# Fitting a nanobody to a polar site on a histidine kinase

This site on a bacterial histidine kinase offers mostly polar side chains and backbone, spread over strands and loops. Water suits such a surface well, so a binder must replace the hydrogen bonds it displaces while packing closely. All structures and binding outcomes here are computational predictions, not experimental measurements.

Target sequence: MSELRELARGIHPAILTEEGLGAAVESAAGRSAVPVQVHIDLNGRMPEPVEATAYFVVTESLANVAKYAHASSVRVEVARRDGTLHVEVSDDGQGGADIGRGSGLRGLEDRVAAVGGRLRIESPMGNGTRVVAEIPSDA

Starting nanobody: QVQLVESGGGLVRTGGSLRLSCAASGSIDGGFFMKWYRQAPGLQREWIATIRSNGEPFYASSVEGRFTGSRENEETVYLYLNNLEPEDTAVYYCEVKLMSTWDSYWGQGTQVTVSS

Predicted starting complex, target first:
Amino acid sequence: MSELRELARGIHPAILTEEGLGAAVESAAGRSAVPVQVHIDLNGRMPEPVEATAYFVVTESLANVAKYAHASSVRVEVARRDGTLHVEVSDDGQGGADIGRGSGLRGLEDRVAAVGGRLRIESPMGNGTRVVAEIPSDA
Amino acid sequence: QVQLVESGGGLVRTGGSLRLSCAASGSIDGGFFMKWYRQAPGLQREWIATIRSNGEPFYASSVEGRFTGSRENEETVYLYLNNLEPEDTAVYYCEVKLMSTWDSYWGQGTQVTVSS
Repeated sequence: MSELRELARGIHPAILTEEGLGAAVESAAGRSAVPVQVHIDLNGRMPEPVEATAYFVVTESLANVAKYAHASSVRVEVARRDGTLHVEVSDDGQGGADIGRGSGLRGLEDRVAAVGGRLRIESPMGNGTRVVAEIPSDA
Repeated sequence: QVQLVESGGGLVRTGGSLRLSCAASGSIDGGFFMKWYRQAPGLQREWIATIRSNGEPFYASSVEGRFTGSRENEETVYLYLNNLEPEDTAVYYCEVKLMSTWDSYWGQGTQVTVSS
């Protein structure tokens, strides 16, 4: 239940559980004030911690875009490849994001690491922000 | 692949103006944004402007108020350089960043020289 609170911003936990990660990501993207291009390439379901973590990466990244990026467009990709779930959120905003700050990025990195994944963030000034999580997707 | 051609550089007096252009060729899915950099002799390449995928520009503080970026169409952006000073002398580069792949493509650069 604490996970639900961590996902609380615009989160629909039932849609994730009942309809899967792809539907949940599309729903979150549809709520974004900044236009989002969504690419979903998933086959079947994954363990709940994997799906929840991926959803958390997307929702936290979209929240950061809304608050800080001054972006005109966002791209979200969620794809499962070779036992790895690739989650990527990128924007055309100002860049300059820092992982260790109060933007939620520290919590994001910790959450991804807890499921054995790795998080990378690229945000040079003027270059937009790219958040990439790679998460082992099976038991 | 995306190819870029910059043009519009040249020699201009202090206080003068130039218009640089960057033309991209190739198929681009999912949007892209274009950036302008410059590199003066002996210095690192400096980001100076970004034109977002919707055409809105934003600038480095060093050029804000004097330079204006715009998008003409999907494939071409401009950078208007006004009130040029000798310290603006540099090779100016265009970069295209694809949002679908996060790949970057660079042009060859165009020389701007500002004489006193």

Residues belong to the nanobody unless marked as the target's. CDR1, CDR2 and CDR3 are its binding loops, and the template is the best design so far.

## Mutant 1

In F33W/R52N/N54L, Phe33 (CDR1) originally lies against target Asp92 and Asn127. In CDR2, Arg52 hydrogen-bonds to the target's His70 backbone, and the Asn54 backbone to target Ser72.

Against the template, this mutant is predicted to bind far more weakly. No reliable pose emerges, but asparagine may be too short to replace Arg52.

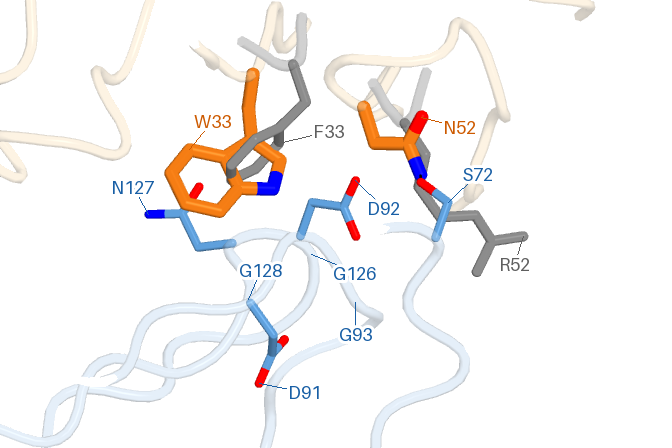
F33W and R52N near target Ser72, Asp92 and Asn127, with old side chains gray, new ones orange and target residues blue. Here and below, any dashes link polar atoms that lie close in one sampled model; the description keeps to bonds found in a majority of the models.

## Mutant 2

S53K/F58I/E95M replaces Ser53, hydrogen-bonded to target Ser72 and Asp92; Phe58 (CDR2), covering target Gly93, Gln94 and Gly126; and Glu95 (CDR3), grazing target Asn127.

The combination appears highly detrimental to predicted binding. Its placement is uncertain, though isoleucine plausibly covers glycine backbone less well than a flat ring.

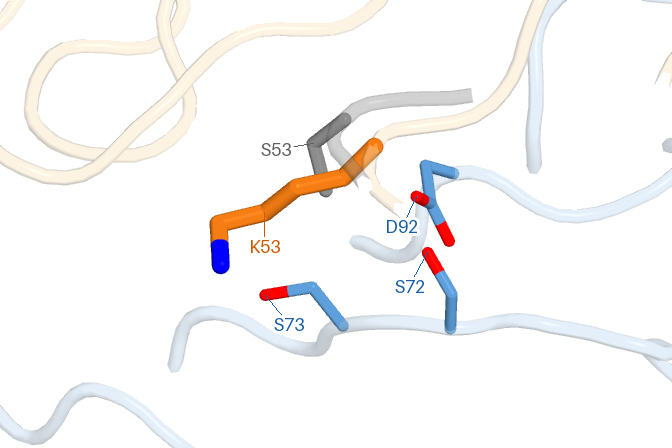
S53K beside target Ser72, Ser73 and Asp92.

## Mutant 3

F33L/M99I/S100R alters Phe33 and two CDR3 residues: Met99 contacts target Ser73, Val74, Asp91 and Asp92, while the Ser100 backbone bonds to target Arg75.

With these mutations, engagement is expected to be severely impaired. Losing a ring or branching a flexible side chain could spoil packing, but no dependable structure shows this.

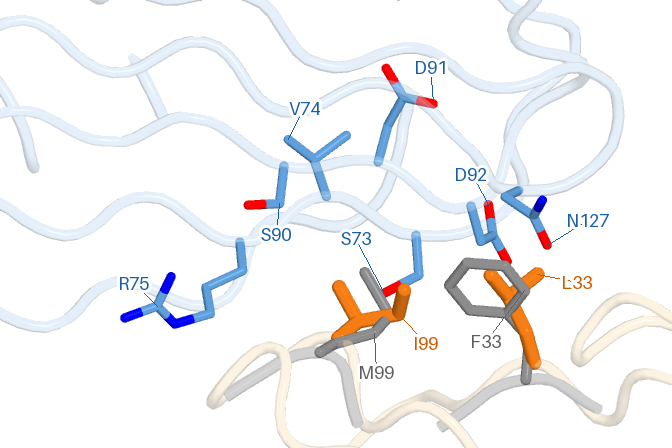
M99I and F33L near target Val74, Asp92 and Asn127.

## Mutant 4

T50N/F58R/S100A changes Phe58, Ser100 and CDR2's Thr50, which hydrogen-bonds to the target's Gly126 backbone.

Predicted binding is much weaker than the template's, with no trustworthy pose. Thr50 and Phe58 both meet target Gly126, so that loop may lose two supports together.

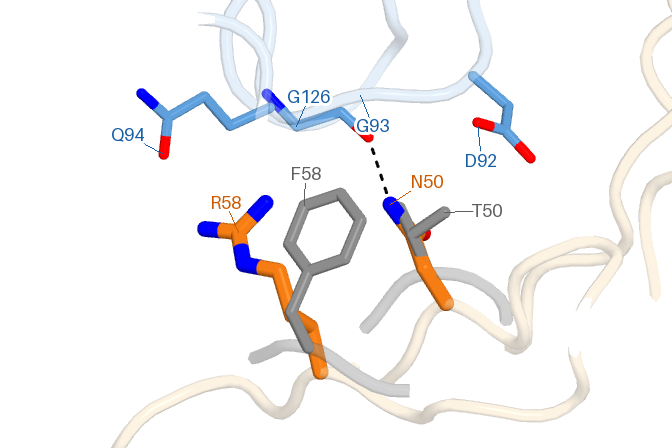
F58R and T50N near target Gly93, Gln94 and Gly126.

## Mutant 5

F33W/R52G/E95G enlarges the ring over target Asp92 and deletes side chains reaching target His70 and Asn127.

These mutations appear very damaging to modelled binding. The new contacts are unresolved, but glycine cannot reproduce Arg52's reach and may loosen the loop.

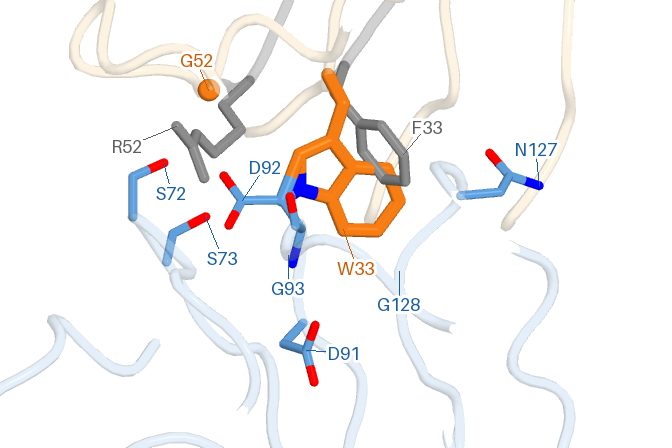
F33W and R52G near target Ser72, Asp92 and Asn127.

## Mutant 6

K35L/R52E/K97R replaces Lys35 (CDR1), hydrogen-bonded to target Asn127; Arg52, resting on target Asp92; and Lys97 (CDR3), brushing target Asn127.

Engagement is predicted to suffer greatly, and no convincing complex results. Glutamate beside target Asp92 suggests charge repulsion.

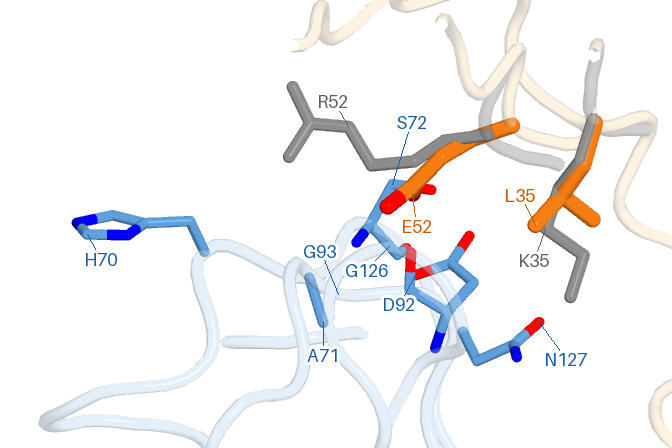
R52E and K35L, overlaid on the template's pose, near target His70, Asp92 and Asn127.

## Mutant 7

G30L/R52K/S100R changes Gly30 (CDR1), scarcely touching target Gln37, along with Arg52 and Ser100, the partners of target His70 and Arg75.

The mutant is predicted to bind tighter and becomes the template. Lys52 keeps the bond to target His70 and packs against target Ala71, Ser72 and Asp92. Leu30 makes no lasting contact, Arg100 retains the backbone bond, and Ser53 loses its side-chain bond to target Ser72. Lysine's added packing, with charge preserved, is a plausible cause, though not an isolated one.

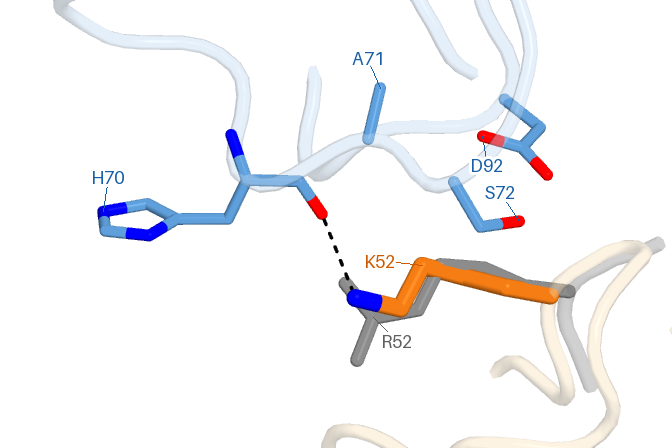
R52K beside target His70, Ala71, Ser72 and Asp92.

## Mutant 8

T50I/S53A/N54D alters three CDR2 residues that hydrogen-bond to target Gly126, Asp92 and Ser72.

The set appears strongly detrimental to computed binding. The pose is uncertain, but removing the Thr50 and Ser53 hydroxyls probably leaves polar partners unsatisfied.

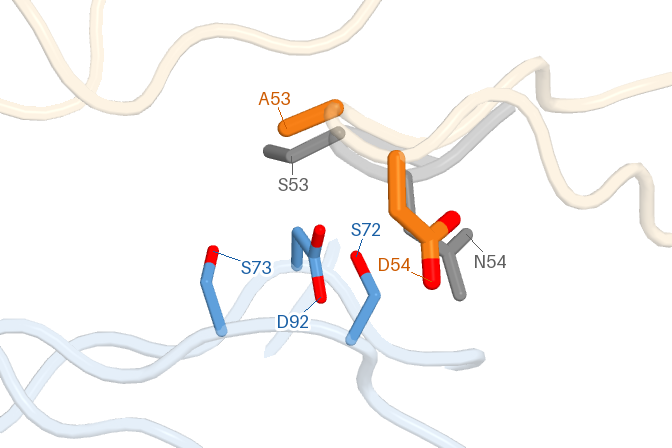
S53A and N54D near target Ser72, Ser73 and Asp92.

## Mutant 9

G31F/S53Y/R100S replaces Gly31 (CDR1), which lacks stable contacts, and Ser53, bonded to target Ser72 and Asp92. It also restores serine opposite target Arg75.

With these mutations, predicted engagement is enhanced, and all three enter the template. Phe31 reaches target Gln37, Ser73 and Arg75. Tyr53 gives up a side-chain bond but keeps both backbone bonds and leans on target Ser73. Ser100 keeps its backbone bond, while Lys97 slips from target Asn127. The added aromatic packing probably outweighs the losses.

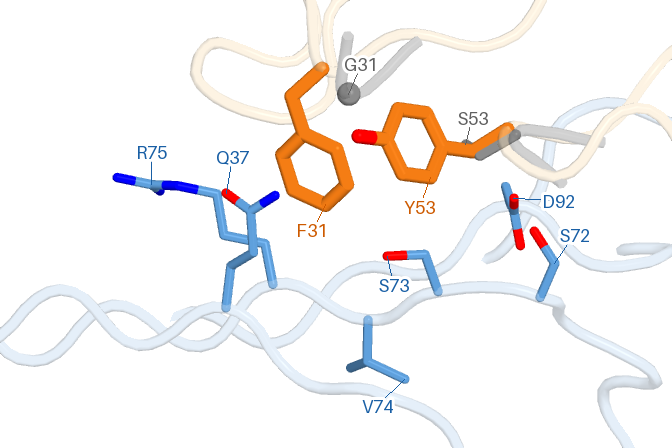
S53Y and G31F near target Gln37, Ser73 and Arg75.

## Mutant 10

F33L/N54I/E95M changes Phe33 and Glu95, both near target Asn127, and Asn54, against target Ser72.

This mutant is computed to bind far more weakly than the template and cannot be placed reliably. It shares F33L with mutant 3 and E95M with mutant 2, so blame remains ambiguous.

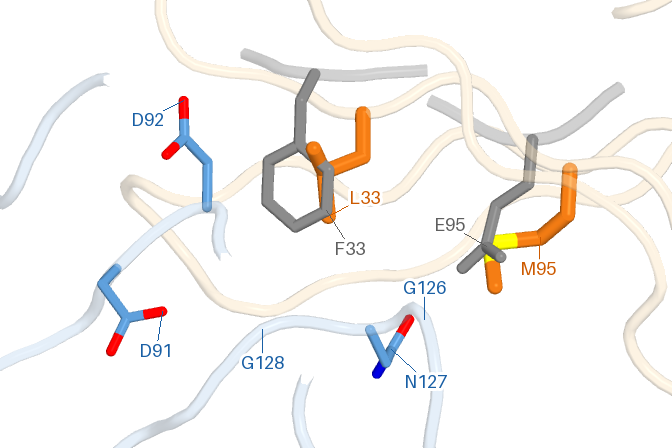
F33L and E95M near target Asp92 and Asn127.

## Mutant 11

F31R/K52G/W102F replaces Phe31 beside target Arg75, Lys52 at target His70, and Trp102 (CDR3), which spans target Ser90, Gly128, Thr129 and Arg130.

The changes appear very harmful to predicted binding. Without a credible pose, the suspects include repulsion between Arg31 and target Arg75, the missing lysine and the smaller ring.

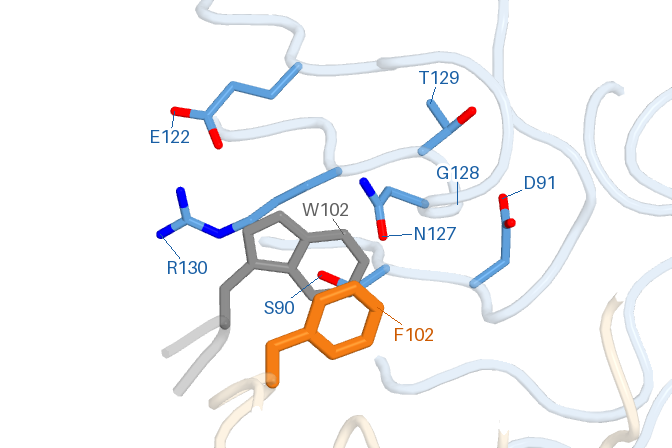
W102F near target Ser90, Gly128, Thr129 and Arg130.

## Mutant 12

F33Y/K35Q/W102F modifies two neighbours of target Asn127 and shrinks the ring lying on target Thr129.

Engagement is expected to fall sharply, and the geometry is unresolved. Aromatic residues may not be interchangeable here, although K35Q confounds that reading.

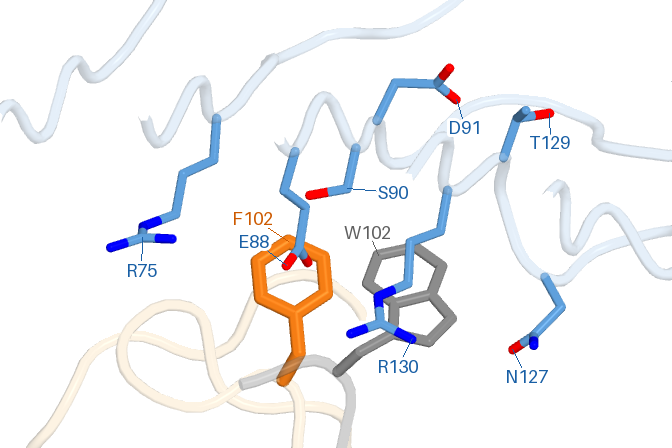
W102F, overlaid on the template's pose, near target Ser90, Thr129 and Arg130.

## Mutant 13

Y53L/E95D/S100D alters Tyr53 on target Ser73, Glu95 near target Asn127, and Ser100 at target Arg75.

Predicted binding is weaker than the template's. Leu53 keeps tyrosine's contacts, and Asp100 keeps the backbone bond while packing against target Arg75. However, Asp95 loses touch with the target, and Phe31 leaves target Ser73. These small losses may explain only part of the decline.

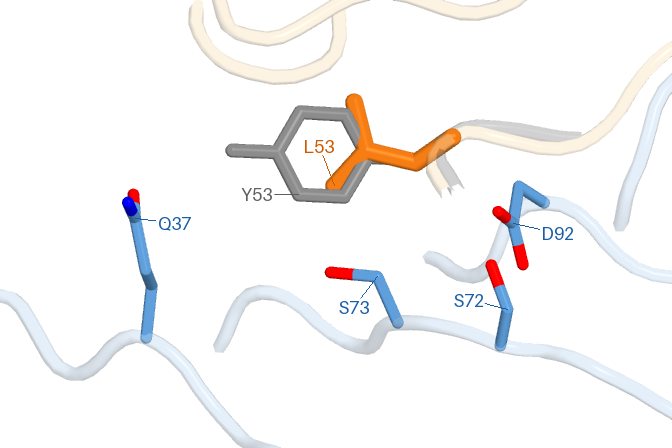
Y53L near target Ser72, Ser73 and Asp92.

## Mutant 14

F31P/K52Y/M99I replaces Phe31 on target Ser73, Lys52 at target His70, and Met99 on target Val74.

The trio appears severely detrimental to modelled binding, leaving no dependable pose. Proline may distort CDR1, and tyrosine removes a positive charge beside target Asp92.

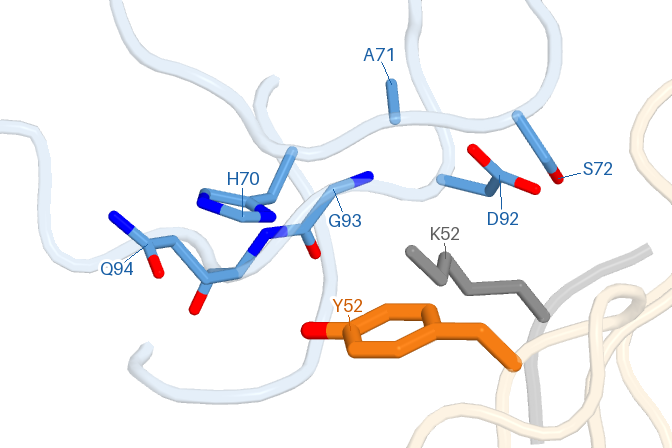
K52Y near target His70, Ala71, Ser72 and Asp92.

## Mutant 15

T50E/S100E/W102D puts acids where the template meets target Gly126, Arg75 and Thr129, respectively.

With these mutations, predicted engagement is greatly impaired. Contacts cannot be assigned, but losing tryptophan's broad face and burying carboxylates would both be costly.

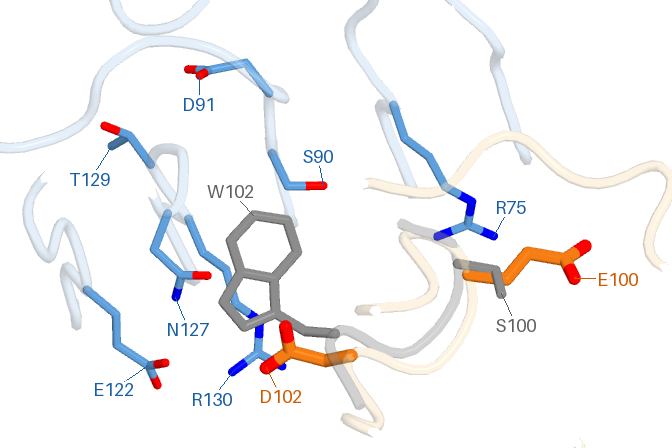
W102D and S100E, overlaid on the template's pose, near target Arg75, Thr129 and Arg130.

## Mutant 16

L30G/M34F/K35G lies within CDR1. Leu30 and Met34 make no persistent target contact, while Lys35 hydrogen-bonds to target Asn127.

The mutant is predicted to bind tighter and becomes the template. None of the new residues steadily touches the target. Instead, Glu95 and Lys97 gain hydrogen bonds to target Asn127, while Met99 leaves target Ser73 and Asp92. Removing Lys35 may free its neighbours to rearrange, though Phe34 could also contribute indirectly.

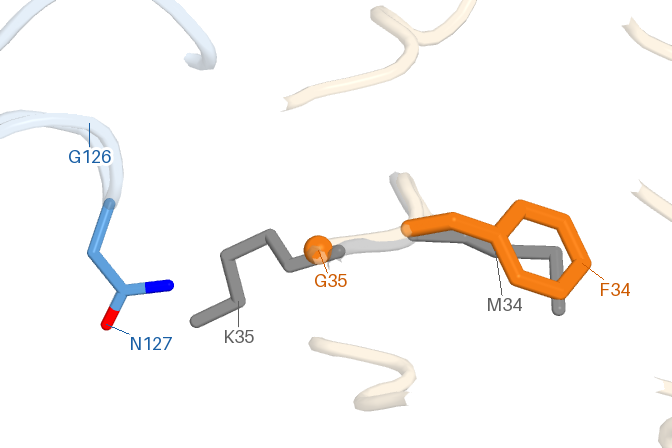
K35G and M34F with target Gly126 and Asn127.

## The resulting design

Mutant 16 is the best overall, with predicted binding far better than the starting nanobody's. Its net mutations are G31F/M34F/K35G/R52K/S53Y.

Final sequence: QVQLVESGGGLVRTGGSLRLSCAASGSIDGFFFFGWYRQAPGLQREWIATIKYNGEPFYASSVEGRFTGSRENEETVYLYLNNLEPEDTAVYYCEVKLMSTWDSYWGQGTQVTVSS

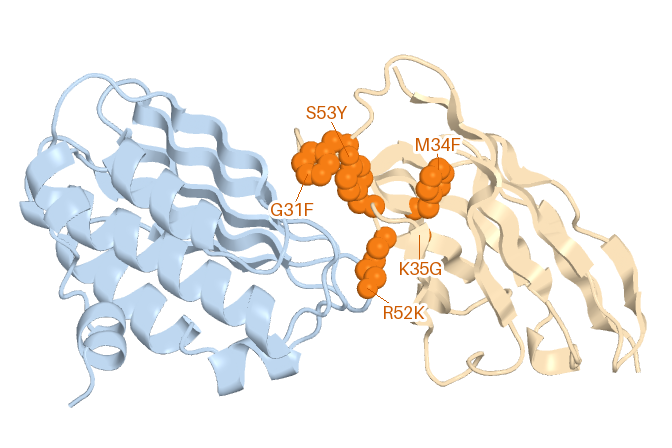
The final complex, with the target pale blue, the binder pale orange and side chains that differ from the start as orange spheres.

## What this target wants

The predictions favor aromatic packing across this polar surface: Phe31 and Tyr53 around target Ser73, Phe33 on target Asp92, Phe58 and framework Trp47 around target Gly126, and Trp102 along target Thr129. Flexible Met99 covers target Val74.

They also favor well-placed hydrogen bonds. Thr50 and a long, positive residue at 52 engage the target's backbone, while positions 53, 54 and 100 bond through their own. Framework Tyr37, Glu95 and Lys97 hold target Asn127, with glycine at 35 perhaps making room.

Combinations that shrink Trp102, replace Phe33, Thr50, Phe58 or Met99, or remove the positive charge at 52 are predicted to bind poorly. Because the mutations come in groups, each single-position preference remains an inference.